Designing a nanobody against a DUF1488 protein

The target is a DUF1488 domain-containing protein from Sphingobium phenoxybenzoativorans, possibly just one domain of it. The binding site lies mostly on helices, with neighbouring strands and a loop along one side.

Target sequence: MGRIKLTFDWANARAKDGALWIDCHDGSNIVAKISQDTMNAAIKGASSDLIDHERGRRQWLETAIRRRYIATRASGGATKRRPDHVEVLIVGKEDFA

Starting nanobody: QVQLVESGGGLVQAEGSLRLSCLVSGDFLFLFYMGWYRQAPGKQREFVARINSFGETKYADSVRGRFTISKDNSKKTLYLQMGSLQPEDTAVYYCRLSTLSDYWGQGTQVTVSS

Folding the sequences together gives this model.
């Protein structure tokens, strides 16, 4: 199993409909969605040392998005598709380990 | 953009009290922590206190038991109640908002005279 090539466009991260939306790429366009409720639940289990700094917060989020990405591929690709052919990854609390 | 405006600093006698406020304005993505830091002349900026989105707090050992951090989400305001102030608490106090990015206020001077 090779290293996943999922890259993130933090410059275009945006708040919409009570969620964080982050553009990602694996050779195709992907959007990750993390609701405020999911974030709130996940923060309770997070190491404060990790998420105290901006870089650590981004890595923490990226790790969760990668877990959802892998899980979605393992289950046969039950992803939310937008009409413009952008795959949507809906990140849940379970993705934050 | 996000702006943080501190207020409530000033000159106070030793053993006195002050309450600092930090008003947050602008749009931001997800709140992780809000906090207070301070910098005395010739020293590095140091952590004082922080509060997460659930109200859980952390304090520097030097202020534990004397300072209380709190927030009012409806007013978008962070507070630092400082009691039993000592000359060693003299510093510029900075508000920090930690979202996906870190934002800092311009600081408010606290001077504790003996």
């Amino acid at each position: 199993m090779g290293r996943i090539k999922l890259t993130f466009d933090w410059a275009n991260a945006r708040a919409k409909d009570g969620a964080l939306w982050i553009d990602c790429h694996d050779g195709s366009n992907i959007v990750a969605k993390i609701s405020q409720d999911t974030m709130n639940a996940a923060i309770k289990g997070a190491s404060s040392d990790l998420i105290d700094h901006e870089r650590g917060r981004r890595q923490w989020l990226e790790t969760a998005i990668r877990r959802r990405y892998i899980a979605t591929r393992a289950s046969g690709g039950a992803t939310k598709r937008r009409p413009d052919h952008v795959e949507v990854l809906i990140v849940g609390k379970e993705d934050f380990a | 953009q996000v702006q943080l405006v501190e207020s409530g600093g000033g000159l106070v006698q030793a053993e006195g009290s002050l309450r600092l406020s930090c008003l947050v304005s602008g749009d931001f993505l997800f709140l992780f922590y809000m906090g207070w830091y301070r910098q005395a002349p010739g020293k590095q900026r140091e952590f004082v206190a922080r509060i997460n989105s659930f109200g859980e707090t952390k304090y520097a050992d030097s202020v534990r038991g004397r300072f209380t951090i709190s927030k009012d989400n409806s007013k978008k305001t962070l507070y630092l109640q400082m009691g039993s102030l000592q000359p060693e608490d003299t510093a510029v106090y900075y508000c920090r908002l930690s979202t996906l990015s870190d934002y800092w206020g311009q600081g408010t001077q606290v001077t504790v005279s003996s």

On the target, the site combines nonpolar residues such as Leu20, Met39, Ile43, Ile51 and Trp60 with charged ones such as Lys44, Asp52, Glu54 and Arg57. Every target–binder complex here is a model, and every binding outcome is a prediction drawn from those models.

Each trial alters the parent sequence, meaning the best design so far, and is compared with it. Numbering runs sequentially along each chain, with no antibody scheme. Residues belong to the binder unless assigned to the target.

Q: Trial 1 makes Phe30→His + Phe32→Leu in CDR1, the first binding loop. What happens?

A: Computed binding goes down sharply. In the parent, Phe30 lies against target Ala19, Leu20, Gln36 and Met39, while Phe32 nestles among target Met39, Ile43, Ile51, Arg57 and Trp60. Histidine is more polar and leucine smaller, so both may suit this greasy surface less well. The variant cannot be placed reliably on the target, and the two effects cannot be separated.

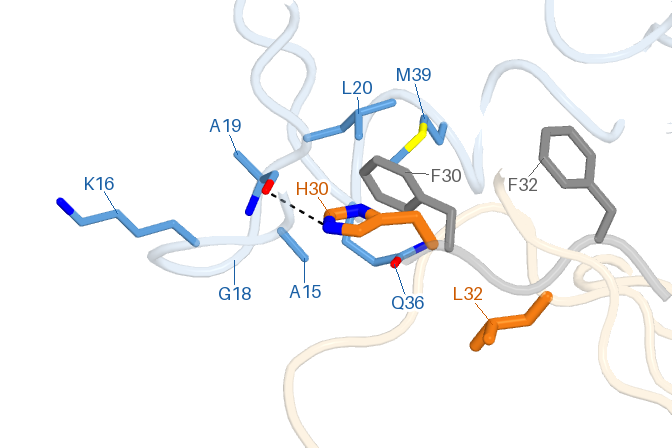
Phe30→His + Phe32→Leu near target Ala19, Leu20, Gln36 and Met39, with old side chains gray, new ones orange and target residues blue. Each close-up shows one of several predicted models, with close polar atoms joined by dashes; the text follows the consensus of the predictions, so the two can differ.

Q: What does Phe30→Gln do on its own in trial 2?

A: Computed binding goes down, and no dependable pose emerges. A flexible polar amide is probably a poor substitute for a ring beside target Leu20 and Met39.

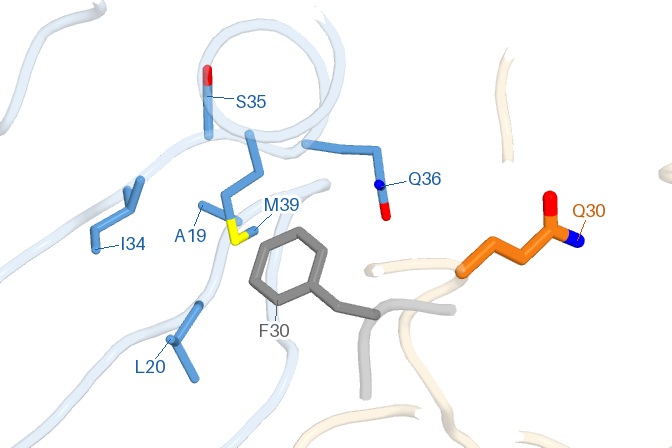
Phe30→Gln with target Ala19, Leu20, Gln36 and Met39.

Q: How does Phe30→Thr fare in trial 3?

A: Down goes computed binding again, with the pose uncertain. Threonine is short and partly polar, and likely cannot cover the patch that phenylalanine does.

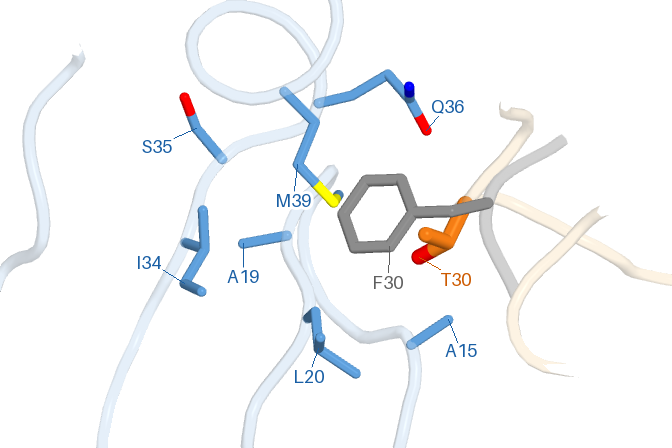
Phe30→Thr with target Leu20, Ile34, Gln36 and Met39.

Q: Trial 4 pairs a CDR1 change with one in CDR3, Phe32→Gln + Ser98→Gly. What follows?

A: Computed binding goes down, leaving no trustworthy pose. Ser98 only grazes target Arg57 in the parent, so losing the well-packed Phe32 ring is the likelier cause, though glycine could also loosen CDR3.

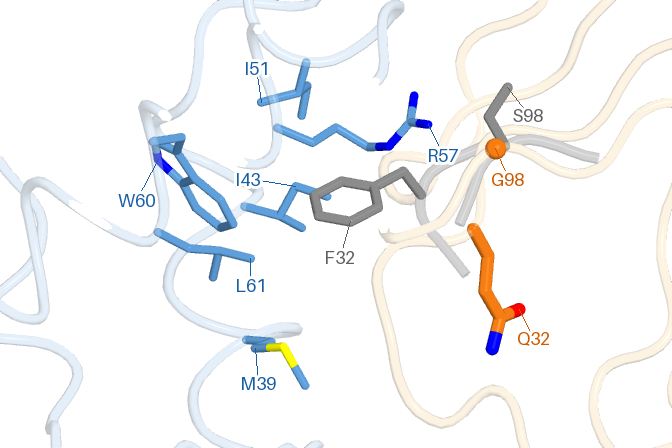
Phe32→Gln + Ser98→Gly with target Met39, Ile43, Arg57 and Trp60.

Q: And Phe32→Asn alone, in trial 5?

A: This too sends computed binding down, without a settled pose. Here position 32 is isolated, and the result suggests that the hollow around target Ile43 and Trp60 prefers a large nonpolar ring to a small amide.

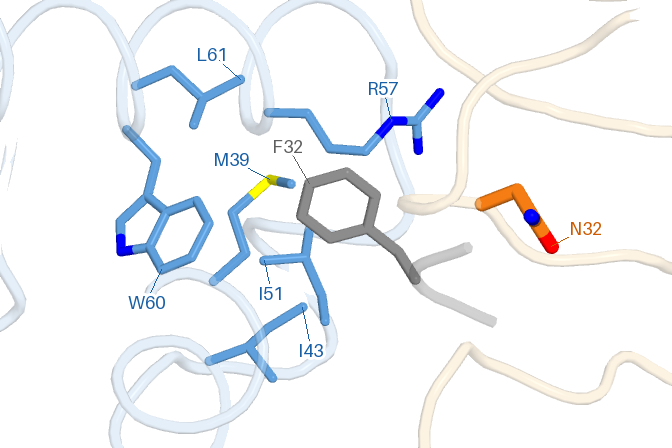
Phe32→Asn with target Ile43, Ile51, Arg57 and Trp60.

Q: What comes of Phe32→Thr + Ser98→Thr in trial 6?

A: Computed binding goes down, and the binder's placement is unclear. Threonine at 32 would probably leave much of that hollow empty, although the change at 98 may contribute.

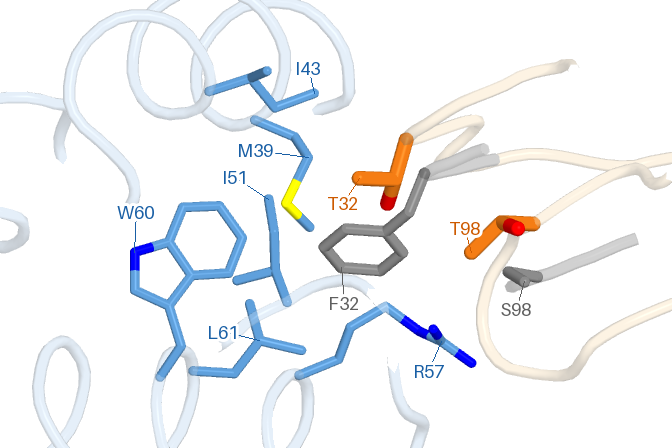
Phe32→Thr + Ser98→Thr with target Met39, Ile43, Arg57 and Trp60.

Q: Trial 7 brings Tyr33→His + Asp102→Glu, in CDR1 and CDR3. Which way does it go?

A: Computed binding goes down. In the parent, Tyr33 rests on target Ile51 and Asp52, and Asp102 forms a salt bridge with target Arg57 while sitting near the like-charged target Glu54. A smaller ring or a longer acid could upset this arrangement, but there is no reliable pose to tell us which.

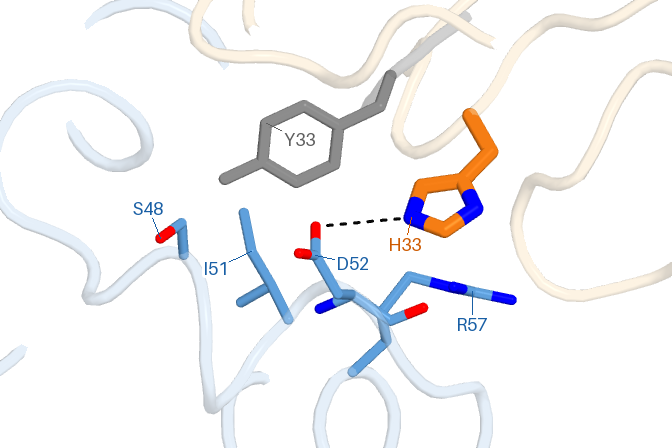
Tyr33→His with target Ser48, Ile51, Asp52 and Arg57.

Q: What about Tyr33→Thr by itself in trial 8?

A: Computed binding goes down steeply, and no convincing pose is found. Threonine keeps a hydroxyl, so what is missing is probably the ring's surface and its reach toward target Ile51 and Asp52.

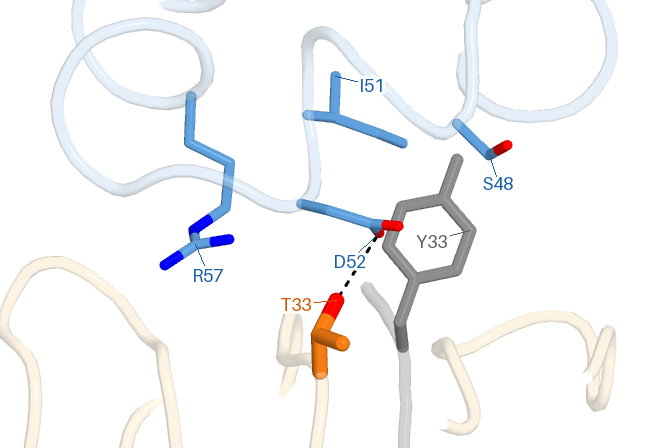
Tyr33→Thr with target Ser48, Ile51, Asp52 and Arg57.

Q: Trial 9 combines Phe54→Tyr + Ser98→Ala, in CDR2 and CDR3. What is the result?

A: Computed binding goes up, and this becomes the parent sequence. Phe54 leans on target Asn40, Ile43 and Lys44. Tyrosine still packs against the last two and adds a hydrogen bond to the backbone of target Asn40, while Ala98 merely brushes target Arg57, as serine does. The new bond is a plausible reason, but neither change is tested alone.

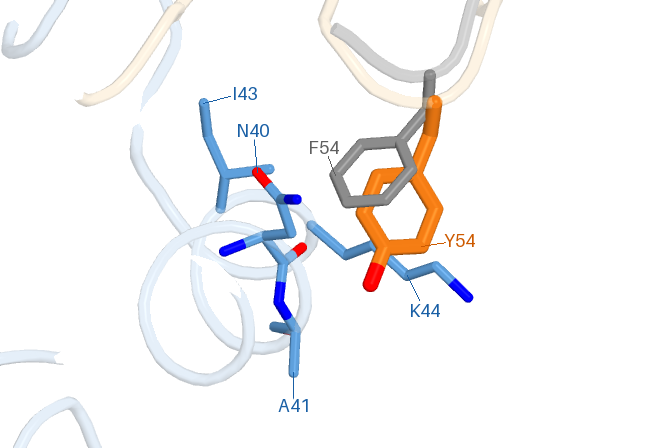
Phe54→Tyr with target Asn40, Ile43 and Lys44.

Q: How does CDR1 take Leu31→Asp in trial 10?

A: Computed binding stays about level, so the parent stands. Leu31 only skims target Met39 and Ile43, aspartate makes no lasting contact, and Phe30 loses its touch on target Ser35. Position 31 seems peripheral enough to accept a charge.

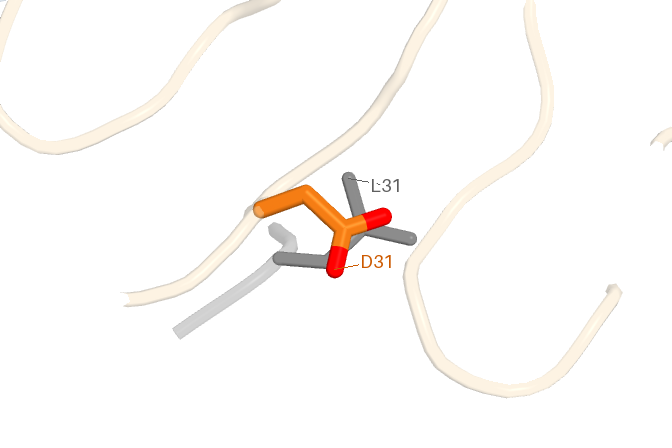
Leu31→Asp, with no target residue close enough to be drawn.

Q: Trial 11 makes Phe30→Met + Arg96→Pro, in CDR1 and CDR3. What happens?

A: Computed binding goes down a long way, with no credible pose. Methionine is nonpolar but lacks the flat ring that lies on target Leu20, Ile34 and Met39. Proline gives up Arg96's salt bridge and backbone hydrogen bond to target Asp52, and may distort the base of CDR3. Either change could be responsible.

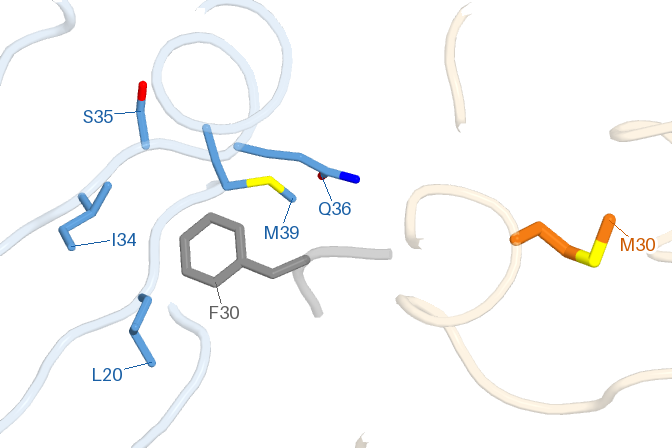
Phe30→Met, laid onto the earlier design's pose, with target Leu20, Ile34, Gln36 and Met39.

Q: Where does Tyr54→Arg + Arg96→Gln lead in trial 12?

A: It takes computed binding down. Arg54 touches target Asn40 but lacks tyrosine's hydrogen bond and its packing on target Ile43 and Lys44. Neutral Gln96 cannot form the salt bridge and hardly meets target Asp52. Leu29 and Phe32 also slip from target Leu20 and Ile51 respectively. Both changes shed contacts, so both may contribute.

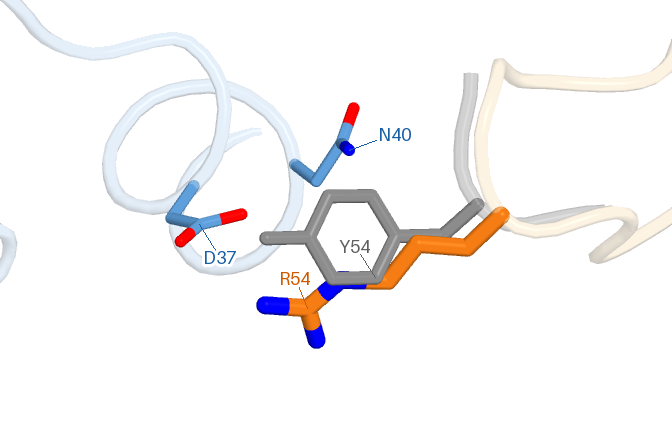
Tyr54→Arg, with the old binder laid onto the new pose, beside target Asp37 and Asn40.

Q: What does Leu29→Ile do to CDR1 in trial 13?

A: Computed binding is essentially unchanged, and the parent is kept. Isoleucine retains leucine's contacts with target Ala15 and Leu20 and adds target Arg14. Tyr37 gains a hydrogen bond to target Asp52, but Arg50 loses its salt bridge there and Tyr54 leaves target Ile43. These shifts may roughly cancel.

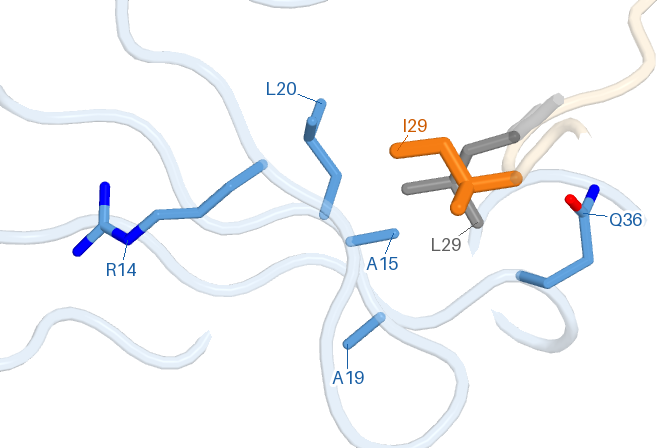
Leu29→Ile with target Arg14, Ala15 and Leu20.

Q: Trial 14 brings Leu31→Val + Glu56→Gln, in CDR1 and CDR2. How does it fare?

A: Computed binding goes up, and both changes are carried forward. Glu56 has no steady partner, whereas Gln56 lies against target Lys44 and hydrogen bonds to its backbone. An amide can donate to a backbone carbonyl, which a charged carboxylate cannot. Val31 stays marginal, just grazing target Gln36.

Elsewhere, Phe32 reaches target Leu61, Asn52 takes up the contact with target Ile43 that Tyr54 loses, and Asp102 gains a backbone hydrogen bond with target Glu54. Gln56 looks the likelier contributor, though it is not isolated.

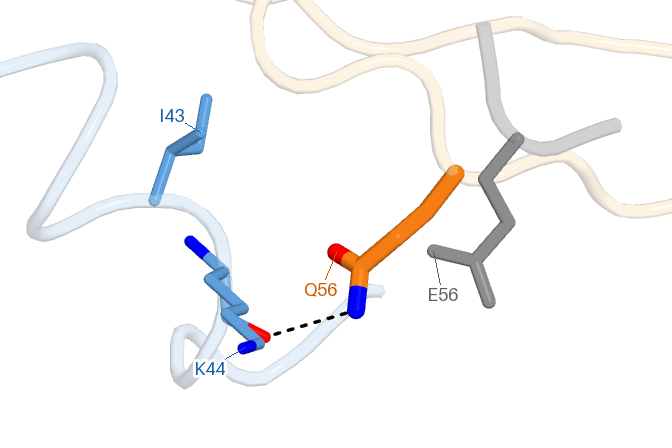
Glu56→Gln with target Ile43 and Lys44.

Q: What follows from Phe32→Tyr + Arg96→Ser in trial 15?

A: Computed binding goes down markedly. Tyr32 keeps most of phenylalanine's packing and hydrogen bonds to the backbone of target Arg57, but misses target Leu61. Ser96 has no steady contact, and Tyr33 trades a hydrogen bond with target Asp52 for one with target Arg57. Losing the grip on target Asp52 probably costs much, although a hydroxyl in the nonpolar hollow may also hurt.

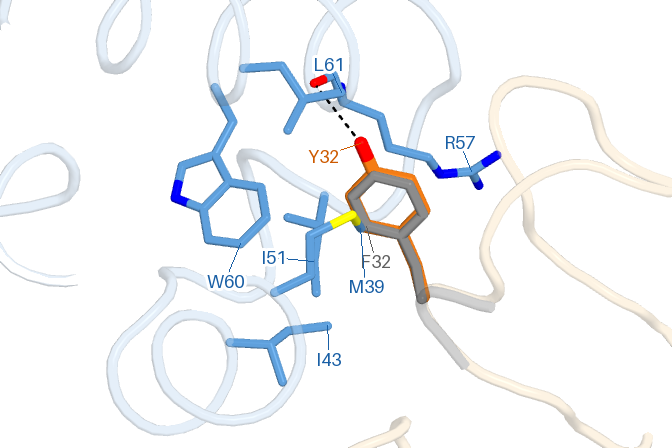
Phe32→Tyr with target Met39, Ile43, Arg57, Trp60 and Leu61.

Q: And Thr99→Arg, in CDR3, in trial 16?

A: Up goes computed binding, giving a new parent sequence. Both residues make the same backbone hydrogen bond with target Arg57, and Phe32 loses its contact with target Ile51. The gain belongs to this single change, but the contacts do not explain it.

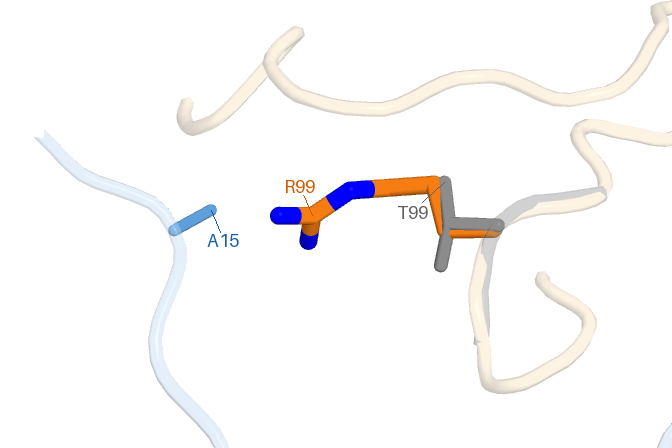
Thr99→Arg with target Ala15.

Q: Trial 17 makes Phe32→Leu + Tyr33→Asp in CDR1. What is the outcome?

A: Computed binding goes down sharply. Leu32 still meets target Ile43, Arg57 and Trp60, exchanging target Leu61 for target Met39. Asp33 gives up tyrosine's packing on target Ile51 and its hydrogen bonding to target Asp52, and sets a negative charge beside that same aspartate. Repulsion and lost contacts at 33 are the likely explanation, though the smaller residue at 32 may add to it.

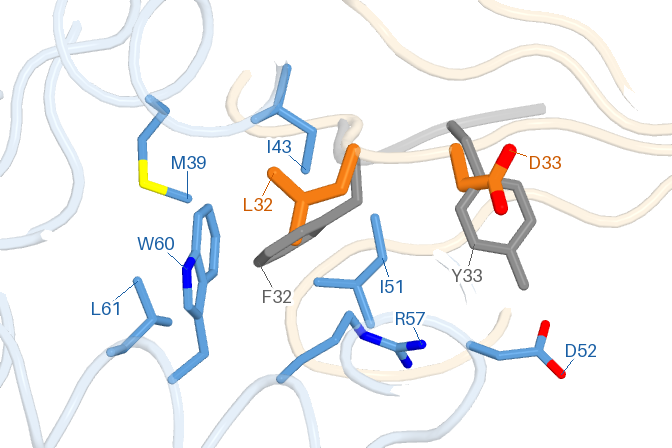
Phe32→Leu + Tyr33→Asp with target Ile43, Ile51, Asp52, Arg57 and Trp60.

The best design overall comes from trial 16 and carries Leu31→Val + Phe54→Tyr + Glu56→Gln + Ser98→Ala + Thr99→Arg. Its computed binding is far above that of the start, and its interface is modelled with confidence.

Final nanobody: QVQLVESGGGLVQAEGSLRLSCLVSGDFLFVFYMGWYRQAPGKQREFVARINSYGQTKYADSVRGRFTISKDNSKKTLYLQMGSLQPEDTAVYYCRLARLSDYWGQGTQVTVSS

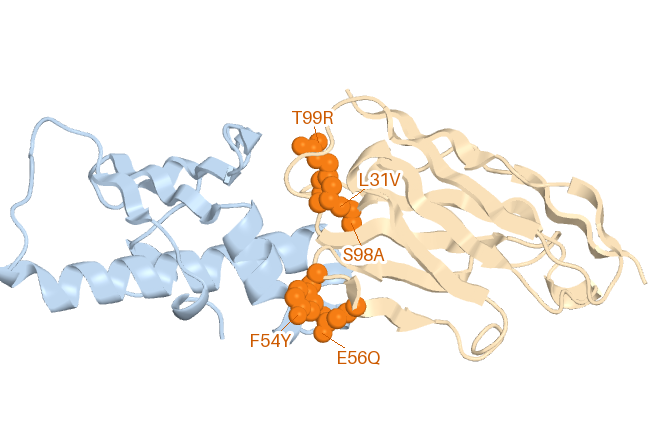
The final complex, with the target pale blue, the binder pale orange and side chains that differ from the start as orange spheres.

What does this target want from a binder? The predictions favor an aromatic core in CDR1: Phe30 on target Leu20, Ile34 and Met39, Phe32 against target Ile43, Trp60 and Leu61, and Tyr33 on target Ile51 and Asp52. They also favor keeping Arg96 paired with target Asp52, although it is never changed alone. Leu100 on target Trp10 and Leu20, and Asp102 opposite target Arg57, round out the modelled interface.

At the rim, the favored designs have tyrosine at 54 and a neutral amide at 56 beside target Lys44, with arginine at 99 for reasons that remain unclear. Positions 29 and 31 appear more forgiving. The predictions argue against small or polar replacements at 30 and 32, shortening Tyr33, removing the positive charge at 96, and placing an acid next to target Asp52.